# Substitutions in a nanobody modelled against a nucleotidyl transferase domain

The target was a polymerase nucleotidyl transferase domain-containing protein from Betaproteobacteria.

Target sequence: MLDLTPRQKAEVCAIVDAHLGRSRVRVFGSRAQRRAKPFSDLDLLVLGAPLGAALRGTLEEAFDESDLPFRVDIAEAALLSPAFRAAIEPQALPLG

Starting nanobody, numbered sequentially along the chain: QVKLEESGGGSVQAGGSLRLSCAASGHIYSGDAWGWFRQVPGKEREGVARISTGSGSTWYADSVRDRFTISQDNAKNTVYLQMNSLKLEDTAIYYCTLILSKSSPGADPEFVWGQGTQVTVSS

Predicted complex (target, then binder):
Amino acid sequence: MLDLTPRQKAEVCAIVDAHLGRSRVRVFGSRAQRRAKPFSDLDLLVLGAPLGAALRGTLEEAFDESDLPFRVDIAEAALLSPAFRAAIEPQALPLG
Amino acid sequence: QVKLEESGGGSVQAGGSLRLSCAASGHIYSGDAWGWFRQVPGKEREGVARISTGSGSTWYADSVRDRFTISQDNAKNTVYLQMNSLKLEDTAIYYCTLILSKSSPGADPEFVWGQGTQVTVSS
């Protein structure tokens, strides 16, 4: 149901599993709503405890150097306002 | 708003090369990205190449990988597409785009588009 090709999903999953585990990650935004354009961001919601600067930087670098055509935007649920979390969490989809 | 102007299109024989340029009027931020798309009449616009303005990381569509090179000159607010070993299939209108960084998670990215430049590859 995510607006990702099988190859794109596999690459995202490989990066997430290498550093975090996909059970901690949800997709929101245009790719979860199946209205993405080719270069639309992939919006990831990280559940649970904050990542910390080192892990967040490692994830950002891994995605930036990947073979994905789009930016991966990481939002940490622990750092979002309660109002914003309430708006996106019900619509967020598991990575798979 | 930022405006984009493409140049460098034209006609070339198969196997030849062309270099497209696209200059922006206005400020470009490190969170932005440049993109090149192309469109054959009657088909959907397809992504060709992308470069992150800050990191310089690149992406290429499989159909052009190893033949096309995207590059940028931040001092000139300009992106380039070097197209080598051109094939008949590369004939299209080529569009540059600036993909603007967004201010909030989950927002749709905003695209600024050029007017397009025709590339024609003949045998």
């Amino acid at each position: 149901m995510l607006d990702l090709t099988p190859r794109q999903k596999a690459e995202v999953c490989a990066i997430v599993d290498a550093h975090l585990g996909r059970s901690r990650v949800r997709v929101f935004g245009s790719r979860a709503q199946r209205r993405a354009k080719p270069f639309s961001d992939l919006d990831l919601l990280v559940l649970g405890a904050p990542l910390g600067a080192a892990l967040r930087g490692t994830l950002e670098e891994a995605f930036d150097e990947s073979d994905l055509p789009f930016r991966v935007d990481i939002a940490e649920a622990a750092l979002l306002s309660p109002a914003f979390r309430a708006a996106i969490e019900p619509q967020a989809l598991p990575l798979g | 708003q930022v405006k984009l102007e493409e140049s460098g299109g034209g006609s070339v024989q198969a196997g030849g090369s062309l270099r497209l340029s696209c200059a922006a009027s206005g400020h470009i931020y490190s969170g932005d990205a440049w993109g090149w798309f192309r469109q054959v009449p009657g088909k959907e616009r397809e992504g060709v190449a992308r470069i992150s303005t800050g990191s310089g990381s690149t992406w290429y569509a499989d159909s052009v990988r190893d033949r096309f090179t995207i590059s940028q000159d931040n001092a000139k607010n300009t992106v380039y597409l070097q197209m080598n070993s051109l094939k008949l299939e590369d004939t299209a209108i080529y569009y540059c785009t600036l993909i603007l960084s967004k201010s909030s998670p989950g927002a749709d990215p905003e695209f600024v588009w050029g007017q397009g430049t025709q590339v024609t590859v003949s045998s």

None of these nanobodies was made or tested, so every structure and outcome is computed rather than measured.

## 1. S103Y, A107N, P109N

Were the binder to take on S103Y, A107N and P109N, the predicted result would be essentially no change in binding. All three lay in CDR3. Pro109 had rested against target Ser40, whereas Asn109 hydrogen-bonded to the backbone and side chain of target Asp41. Tyr103 found no steady partner, and Asn107 only grazed target Asp43. Binder Lys102 lost its salt bridge to target Asp73, which may have offset the new bonds. The starting design remained the parent.

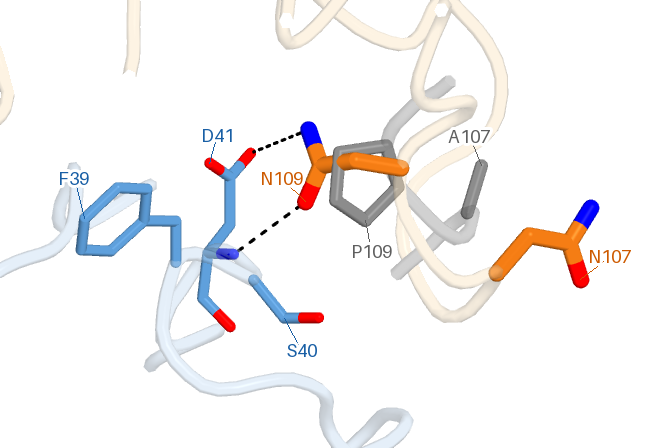
P109N and A107N, with old side chains in gray, new ones in orange, and target Phe39, Ser40 and Asp41 in blue. Dashes in these pictures mark polar contacts in a single prediction; some don't hold up in repeat predictions, and the text doesn't count them.

## 2. D32Q

Modeling suggested that, upon D32Q, the binder gained affinity for the target. In CDR1, Asp32 had made no steady contact, and Gln32 only brushed target Asp41 and Arg71. Such light contact explained little, though removing a negative charge near Asp41 may have helped. This variant became the parent.

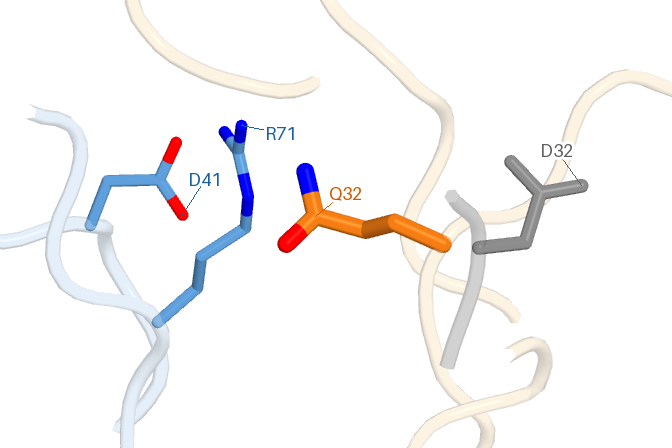
D32Q beside target Asp41 and Arg71.

## 3. G54S, S57R, P109N

The G54S, S57R, P109N variant showed better predicted binding. Asn109 again replaced proline's contact with target Ser40 by hydrogen bonds to target Asp41, which an amide can donate and proline cannot. In CDR2, position 54 stayed out of contact, while Arg57 kept serine's packing and backbone hydrogen bond at target Asp64 but lost the side-chain bond. Hydrogen bonds from binder Ser55 to target Asp64 and binder Asp108 to target Ser30 also disappeared. No substitution could be credited alone, and all three were carried forward.

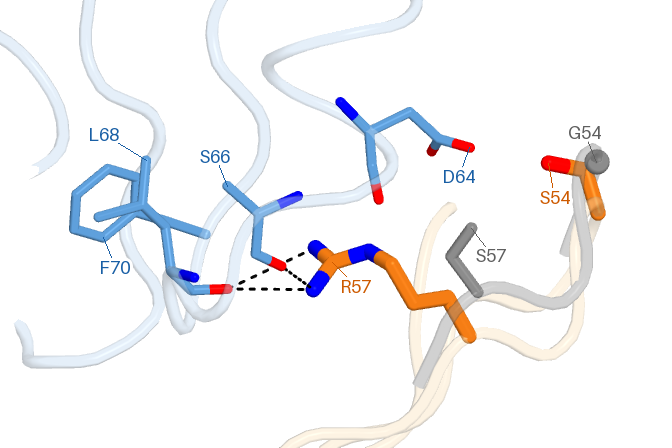
S57R and G54S with target Asp64, Ser66, Leu68 and Phe70.

## 4. S55D, R57G, G106R

Benchmarked against the parent, the S55D, R57G, G106R variant ranked lower for predicted binding. Gly57 gave up arginine's hold on target Asp64, and Asp55 replaced an idle serine with a like charge near that same carboxylate. In CDR3, Arg106 traded glycine's backbone hydrogen bond to target Asp43 for contacts with target Gln33, Arg35, Ala87 and Gln91. Binder Asp108 gained contacts too, but Lys102 lost its salt bridges to target Asp41 and Asp73, and Pro105 left target Phe28. The new contacts apparently did not repay these losses, and the parent was kept.

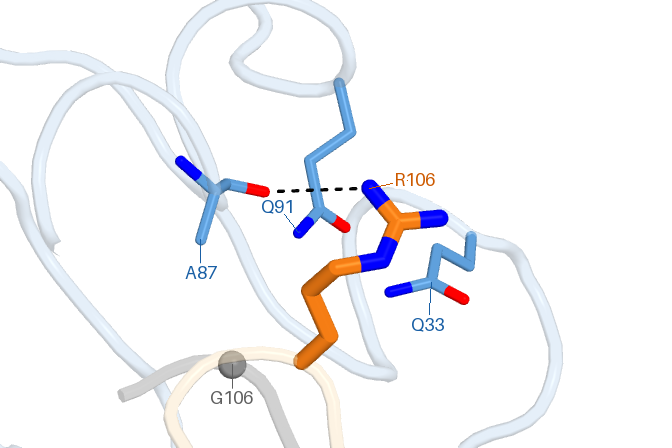
G106R with target Gln33, Ala87 and Gln91, the old binder superposed on the new pose.

## 5. R50I, G106R, F111Y

Judged by its prediction alone, the R50I, G106R, F111Y variant may well have bound far less tightly than the parent. In the parent, CDR2 Arg50 lay against target Phe39 and Phe70, Gly106 bonded to target Asp43, and CDR3 Phe111 covered target Lys37 and Phe39. The variant could not be placed reliably on the target, so its contacts were unknown, and it was dropped.

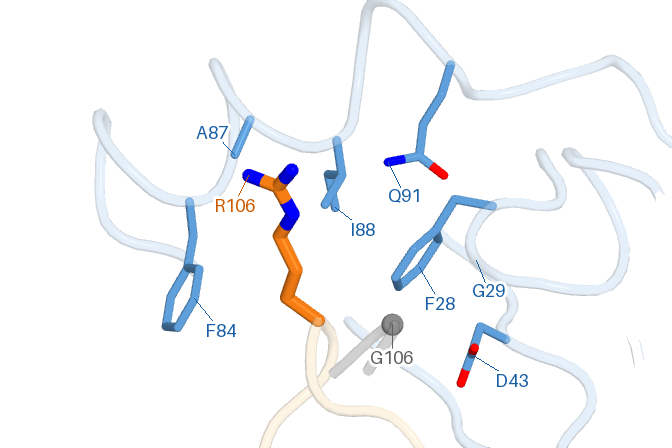
G106R with target residues including Phe28, Gly29, Asp43 and Phe84.

## 6. I99D, P105M, F111N

It seemed from the modeling that I99D, P105M and F111N, placed in the parent, were strongly unfavorable to binding. No trustworthy complex emerged. In the parent's CDR3, Ile99 and Phe111 both met target Phe39, while Pro105 sat against target Phe28 and Phe84. Putting polar groups in place of hydrophobic partners of Phe39 was a plausible cause, though methionine could have contributed. None was retained.

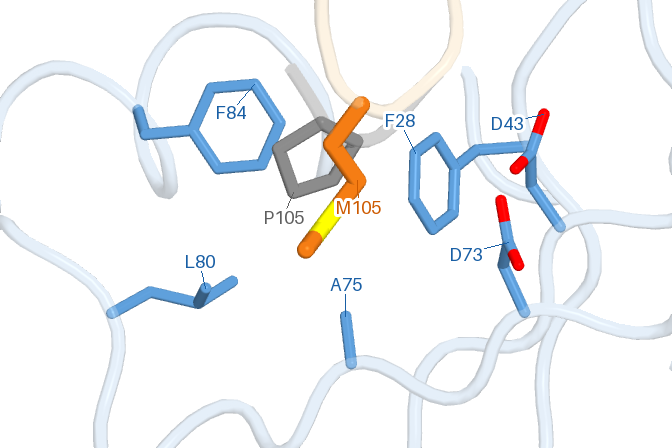
P105M with target residues including Phe28, Ala75, Leu80 and Phe84.

## 7. F111R

Were the binder to take on F111R, the expected result would be a large loss of binding. Where phenylalanine had packed against target Lys37 and Phe39, arginine merely skimmed the loop from Lys37 to Ser40. Binder Asn109 also lost its packing and side-chain hydrogen bond with target Asp41. This single substitution, which was discarded, suggested that the loop preferred an aromatic ring to a flexible cation beside its own lysine.

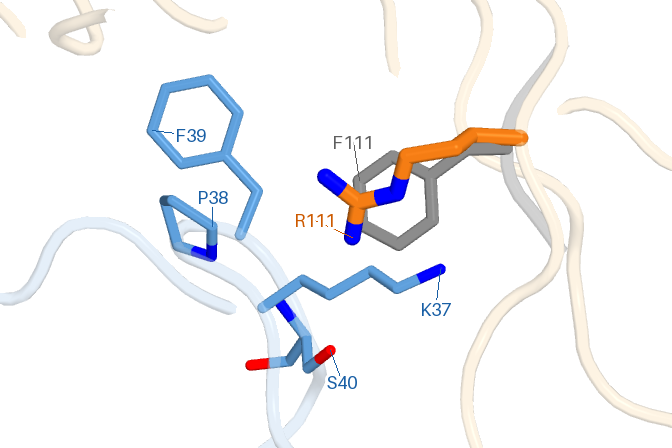
F111R with target Lys37, Pro38, Phe39 and Ser40.

## 8. I99F, G106S, F111Q

Modeling suggested that, upon I99F, G106S and F111Q, the binder lost much of its affinity. There was no dependable binding geometry to inspect. Gln111 removed the ring that had met target Lys37 and Phe39, a likely cost given F111R. Enlarging Ile99 beside target Phe39, or adding a side chain where Gly106 approached target Asp43, may also have hurt. The parent stood.

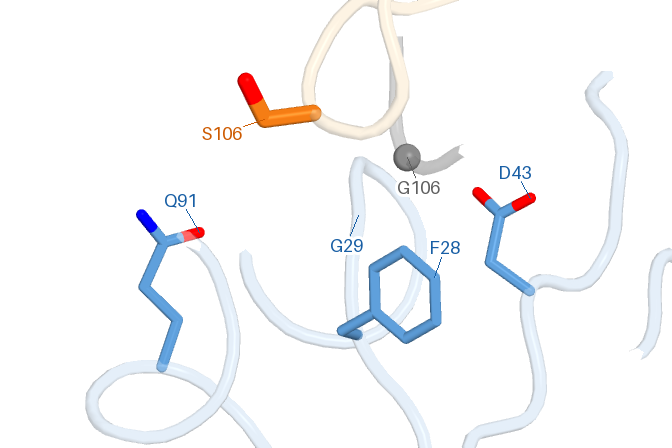
G106S with target Phe28, Gly29, Asp43 and Gln91.

## 9. Q32D, R57S, N109P

The Q32D, R57S, N109P variant showed far poorer predicted binding. All three substitutions restored starting residues. Asp32 formed a salt bridge with target Arg71. Ser57 exchanged a backbone hydrogen bond at target Asp64 for a side-chain one, and binder Ser55 bonded there again. Pro109 lay against target Ser40 and Asp41 but lacked asparagine's hydrogen bonds, a loss that may have outweighed the gains. The reversions were not kept.

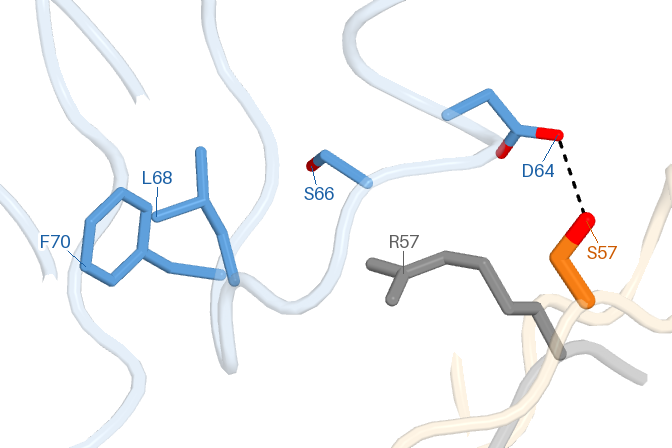
R57S with target Asp64, Ser66, Leu68 and Phe70.

## 10. Q32D, R57S, S103D

Benchmarked against the parent, the Q32D, R57S, S103D variant ranked about equally for predicted binding and did not replace it. Asp32 only grazed target Arg71, binder Ser55 and Ser57 hydrogen-bonded to target Asp64, and position 103 still had no partner. This variant shared two reversions with the previous one yet kept Asn109, which pointed to the asparagine as valuable. The inference was tentative, since S103D also differed and Asn109 had brought no net gain in the first variant.

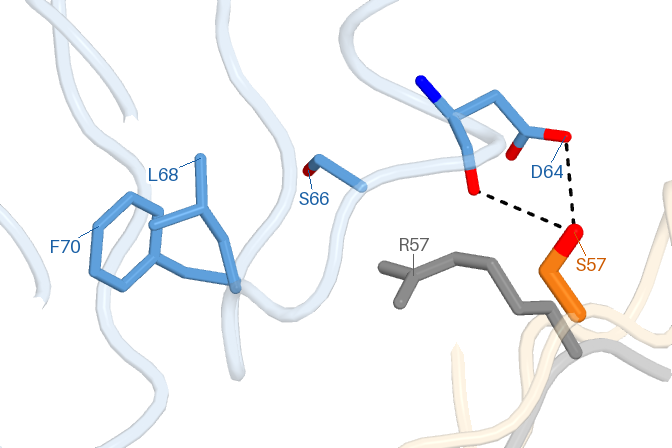
R57S near target Asp64, Ser66, Leu68 and Phe70.

## 11. R50K, G106R, D108F

On the prediction alone, the R50K, G106R, D108F variant may well have bound much less tightly than the parent. Its placement was too uncertain to read contacts from. Lys50 kept the charge but lacked arginine's flat guanidinium group, which can suit aromatic rings such as target Phe39 and Phe70. Phe108 could not reproduce aspartate's salt bridge to target Arg35, and Arg106 added bulk where glycine had bonded to target Asp43. Any of these might have been responsible, and none was kept.

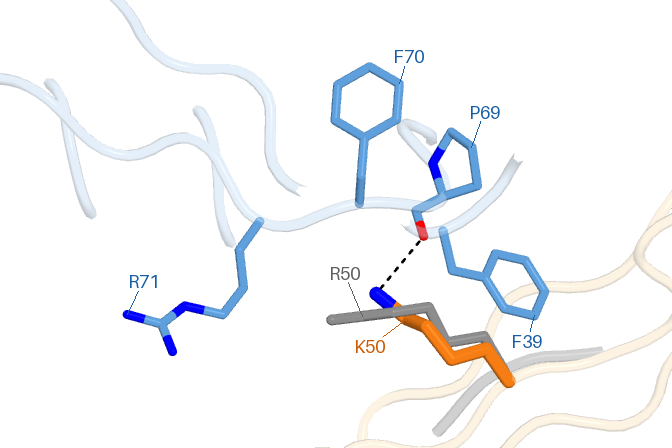
R50K with target Phe39, Pro69, Phe70 and Arg71.

## 12. Q32K, P105I, F111H

It seemed that Q32K, P105I and F111H, placed in the parent, were highly unfavorable to computed binding. Lys32 turned glutamine's light contacts into a salt bridge with target Asp41 but brought a like charge near target Arg71. Ile105 still met target Phe28 and Phe84, and His111 kept phenylalanine's packing while hydrogen-bonding to the backbone of target Phe39.

These local contacts hardly explained so large a drop. The cost may have lain elsewhere: binder Gly106 lost target Asp43, binder Arg50 left target Phe70, and binder Asp108 swapped target Arg35 for Ser30, Lys37 and Ser40. The parent was retained.

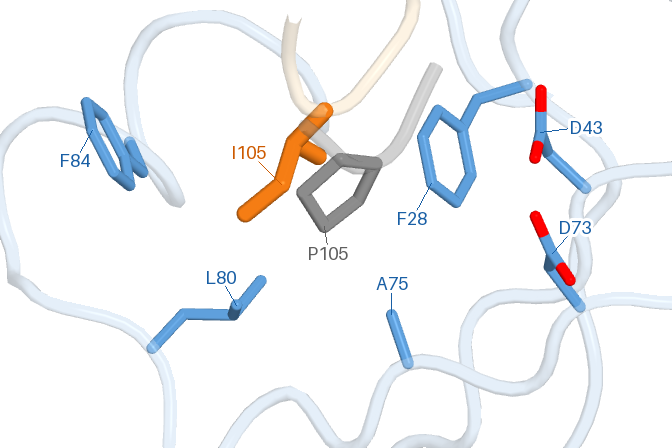
P105I with target residues including Phe28, Asp43 and Phe84.

## 13. S103P, S104Y, F111Y

Were the binder to take on S103P, S104Y and F111Y, the predicted result would be an improvement in binding. Tyr111 preserved the ring against target Lys37 and Phe39 and added hydrogen bonds to the backbone of target Phe39 and Ser40, presumably through its hydroxyl. Neither serine had made steady contact; Pro103 made none either, and Tyr104 just reached target Phe84. Tyr111 offered the most visible explanation, although proline may have stiffened CDR3. Its presence here also suggested that the fifth variant had suffered mainly from R50I or G106R. All three substitutions passed into the new parent.

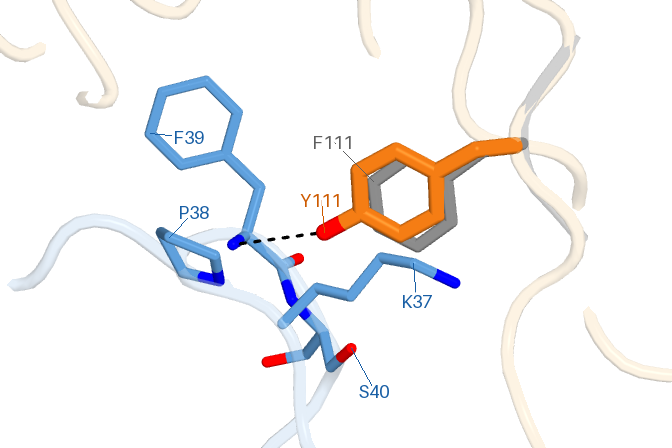
F111Y with target Lys37, Pro38, Phe39 and Ser40.

## 14. R57K

Modeling suggested that, upon R57K, the binder roughly retained its affinity. Lysine kept the hydrogen bond to the backbone of target Asp64 and added one to that of target Ser66, while losing arginine's packing against target Asp64 and Glu65. Either long cation seemed to suit this acidic stretch, and Arg57 stayed.

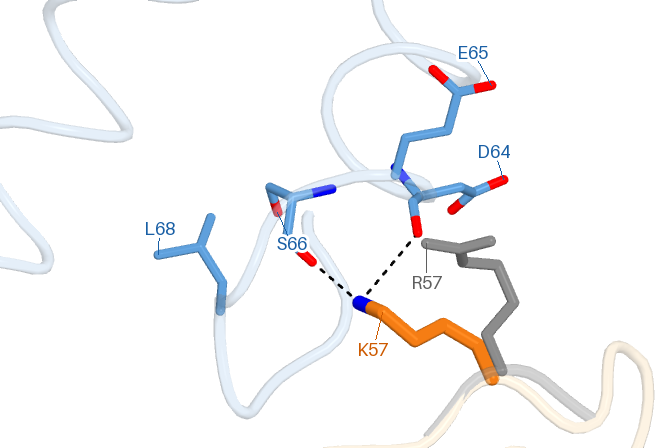
R57K with target Asp64, Glu65, Ser66 and Leu68.

## 15. R50S, P105T, G106S

The R50S, P105T, G106S variant showed far poorer predicted binding and yielded no reliable complex. Ser50 was probably too short to replace arginine against target Phe39 and Phe70. The other substitutions altered the Pro105–Gly106 pair, whose unusual backbone preferences may have shaped CDR3 to meet target Phe28, Phe84 and Asp43. These effects could not be separated, and the variant was set aside.

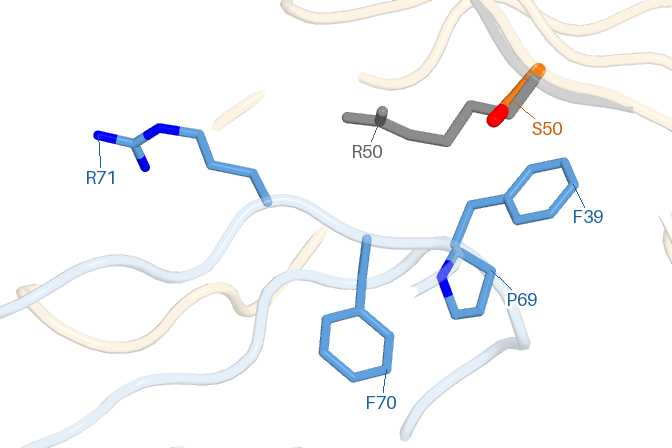
R50S with target Phe39, Pro69, Phe70 and Arg71, the variant superposed on the earlier design's pose.

## 16. P105D, G106N, Y111Q

Benchmarked against the parent, the P105D, G106N, Y111Q variant ranked far lower for predicted binding. With no credible pose, only the old contacts offered clues. Asp105 put a charge where proline had met target Phe28 and Phe84, Asn106 enlarged the residue next to target Asp43, and Gln111 removed the ring from target Lys37 and Phe39. The parent was unchanged.

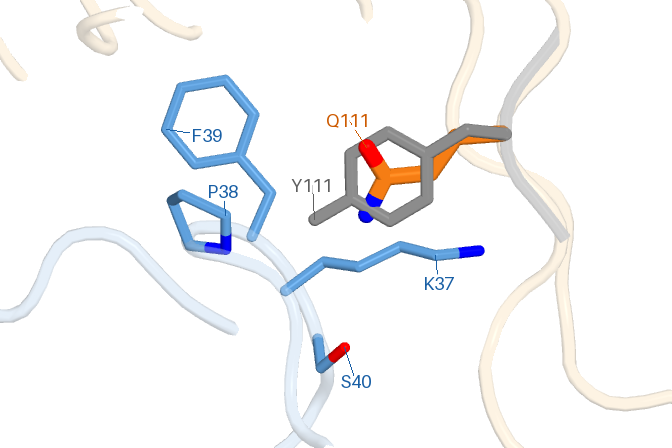
Y111Q with target Lys37, Pro38, Phe39 and Ser40.

## 17. P105F

Taken alone, P105F may well have loosened binding relative to the parent, according to the prediction. Phenylalanine kept proline's contacts with target Phe28 and Phe84 and reached target Ala75 and Leu80 as well, so the contacts did not explain the loss. Proline's compact shape or its restraint on the backbone may have mattered more than extra hydrophobic surface. Pro105 was kept.

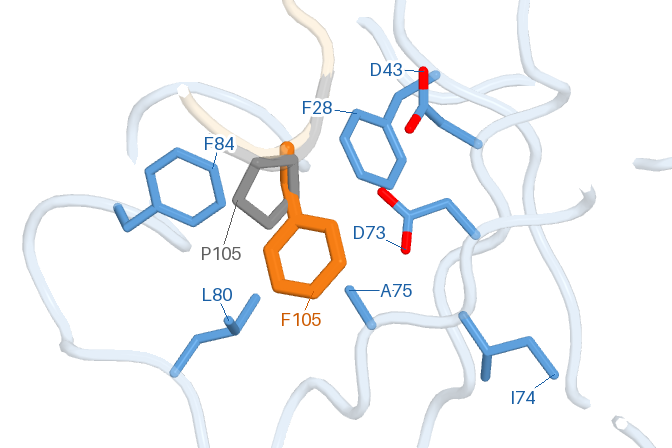
P105F with target residues including Phe28, Ala75, Leu80 and Phe84.

## The final design and what the target favored

The best design was variant 13, predicted to bind far better than the start and modelled with a confident interface. It carried D32Q, G54S, S57R, S103P, S104Y, P109N and F111Y.

Final sequence: QVKLEESGGGSVQAGGSLRLSCAASGHIYSGQAWGWFRQVPGKEREGVARISTSSGRTWYADSVRDRFTISQDNAKNTVYLQMNSLKLEDTAIYYCTLILSKPYPGADNEYVWGQGTQVTVSS

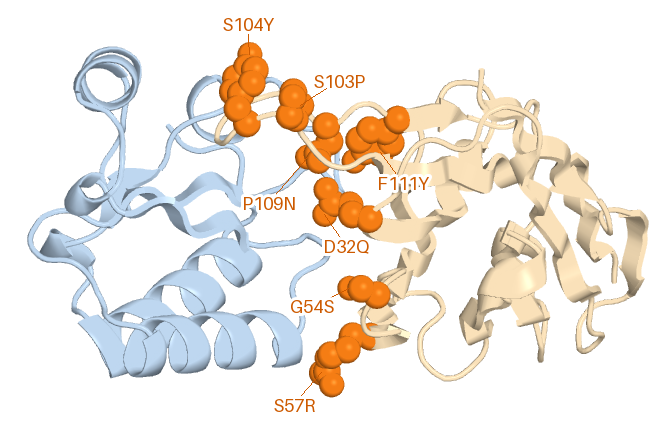
The final complex, with the target in pale blue, the binder in pale orange, and side chains that differ from the start as orange spheres.

The predictions favored a binder that surrounded target Phe39, using framework Phe37, CDR2 Arg50 and Trp59, and CDR3 Ile99 and Tyr111. Position 111 did best with a six-membered aromatic ring, probably tyrosine for its reach to the target backbone. Near target Asp41, the favored residues were the neutral amides Gln32 and Asn109, both hydrogen-bonded to it in the final model. Compact Pro105 suited target Phe28 and Phe84, with Gly106 offering its backbone to target Asp43, while position 57 accepted arginine or lysine.

Salt bridges completed the interface: binder Lys102 to target Asp41, Asp43 and Asp73, and binder Asp108, Asp62 and Arg65 to target Arg35, Arg7 and Asp67, respectively. None of these was probed individually.

The predictions disfavored arginine at binder position 111 and phenylalanine at 105. Every variant that replaced Arg50, Ile99 or Gly106 also fared worse, as did the one placing an acid at 55 beside target Asp64, although those substitutions always came with others.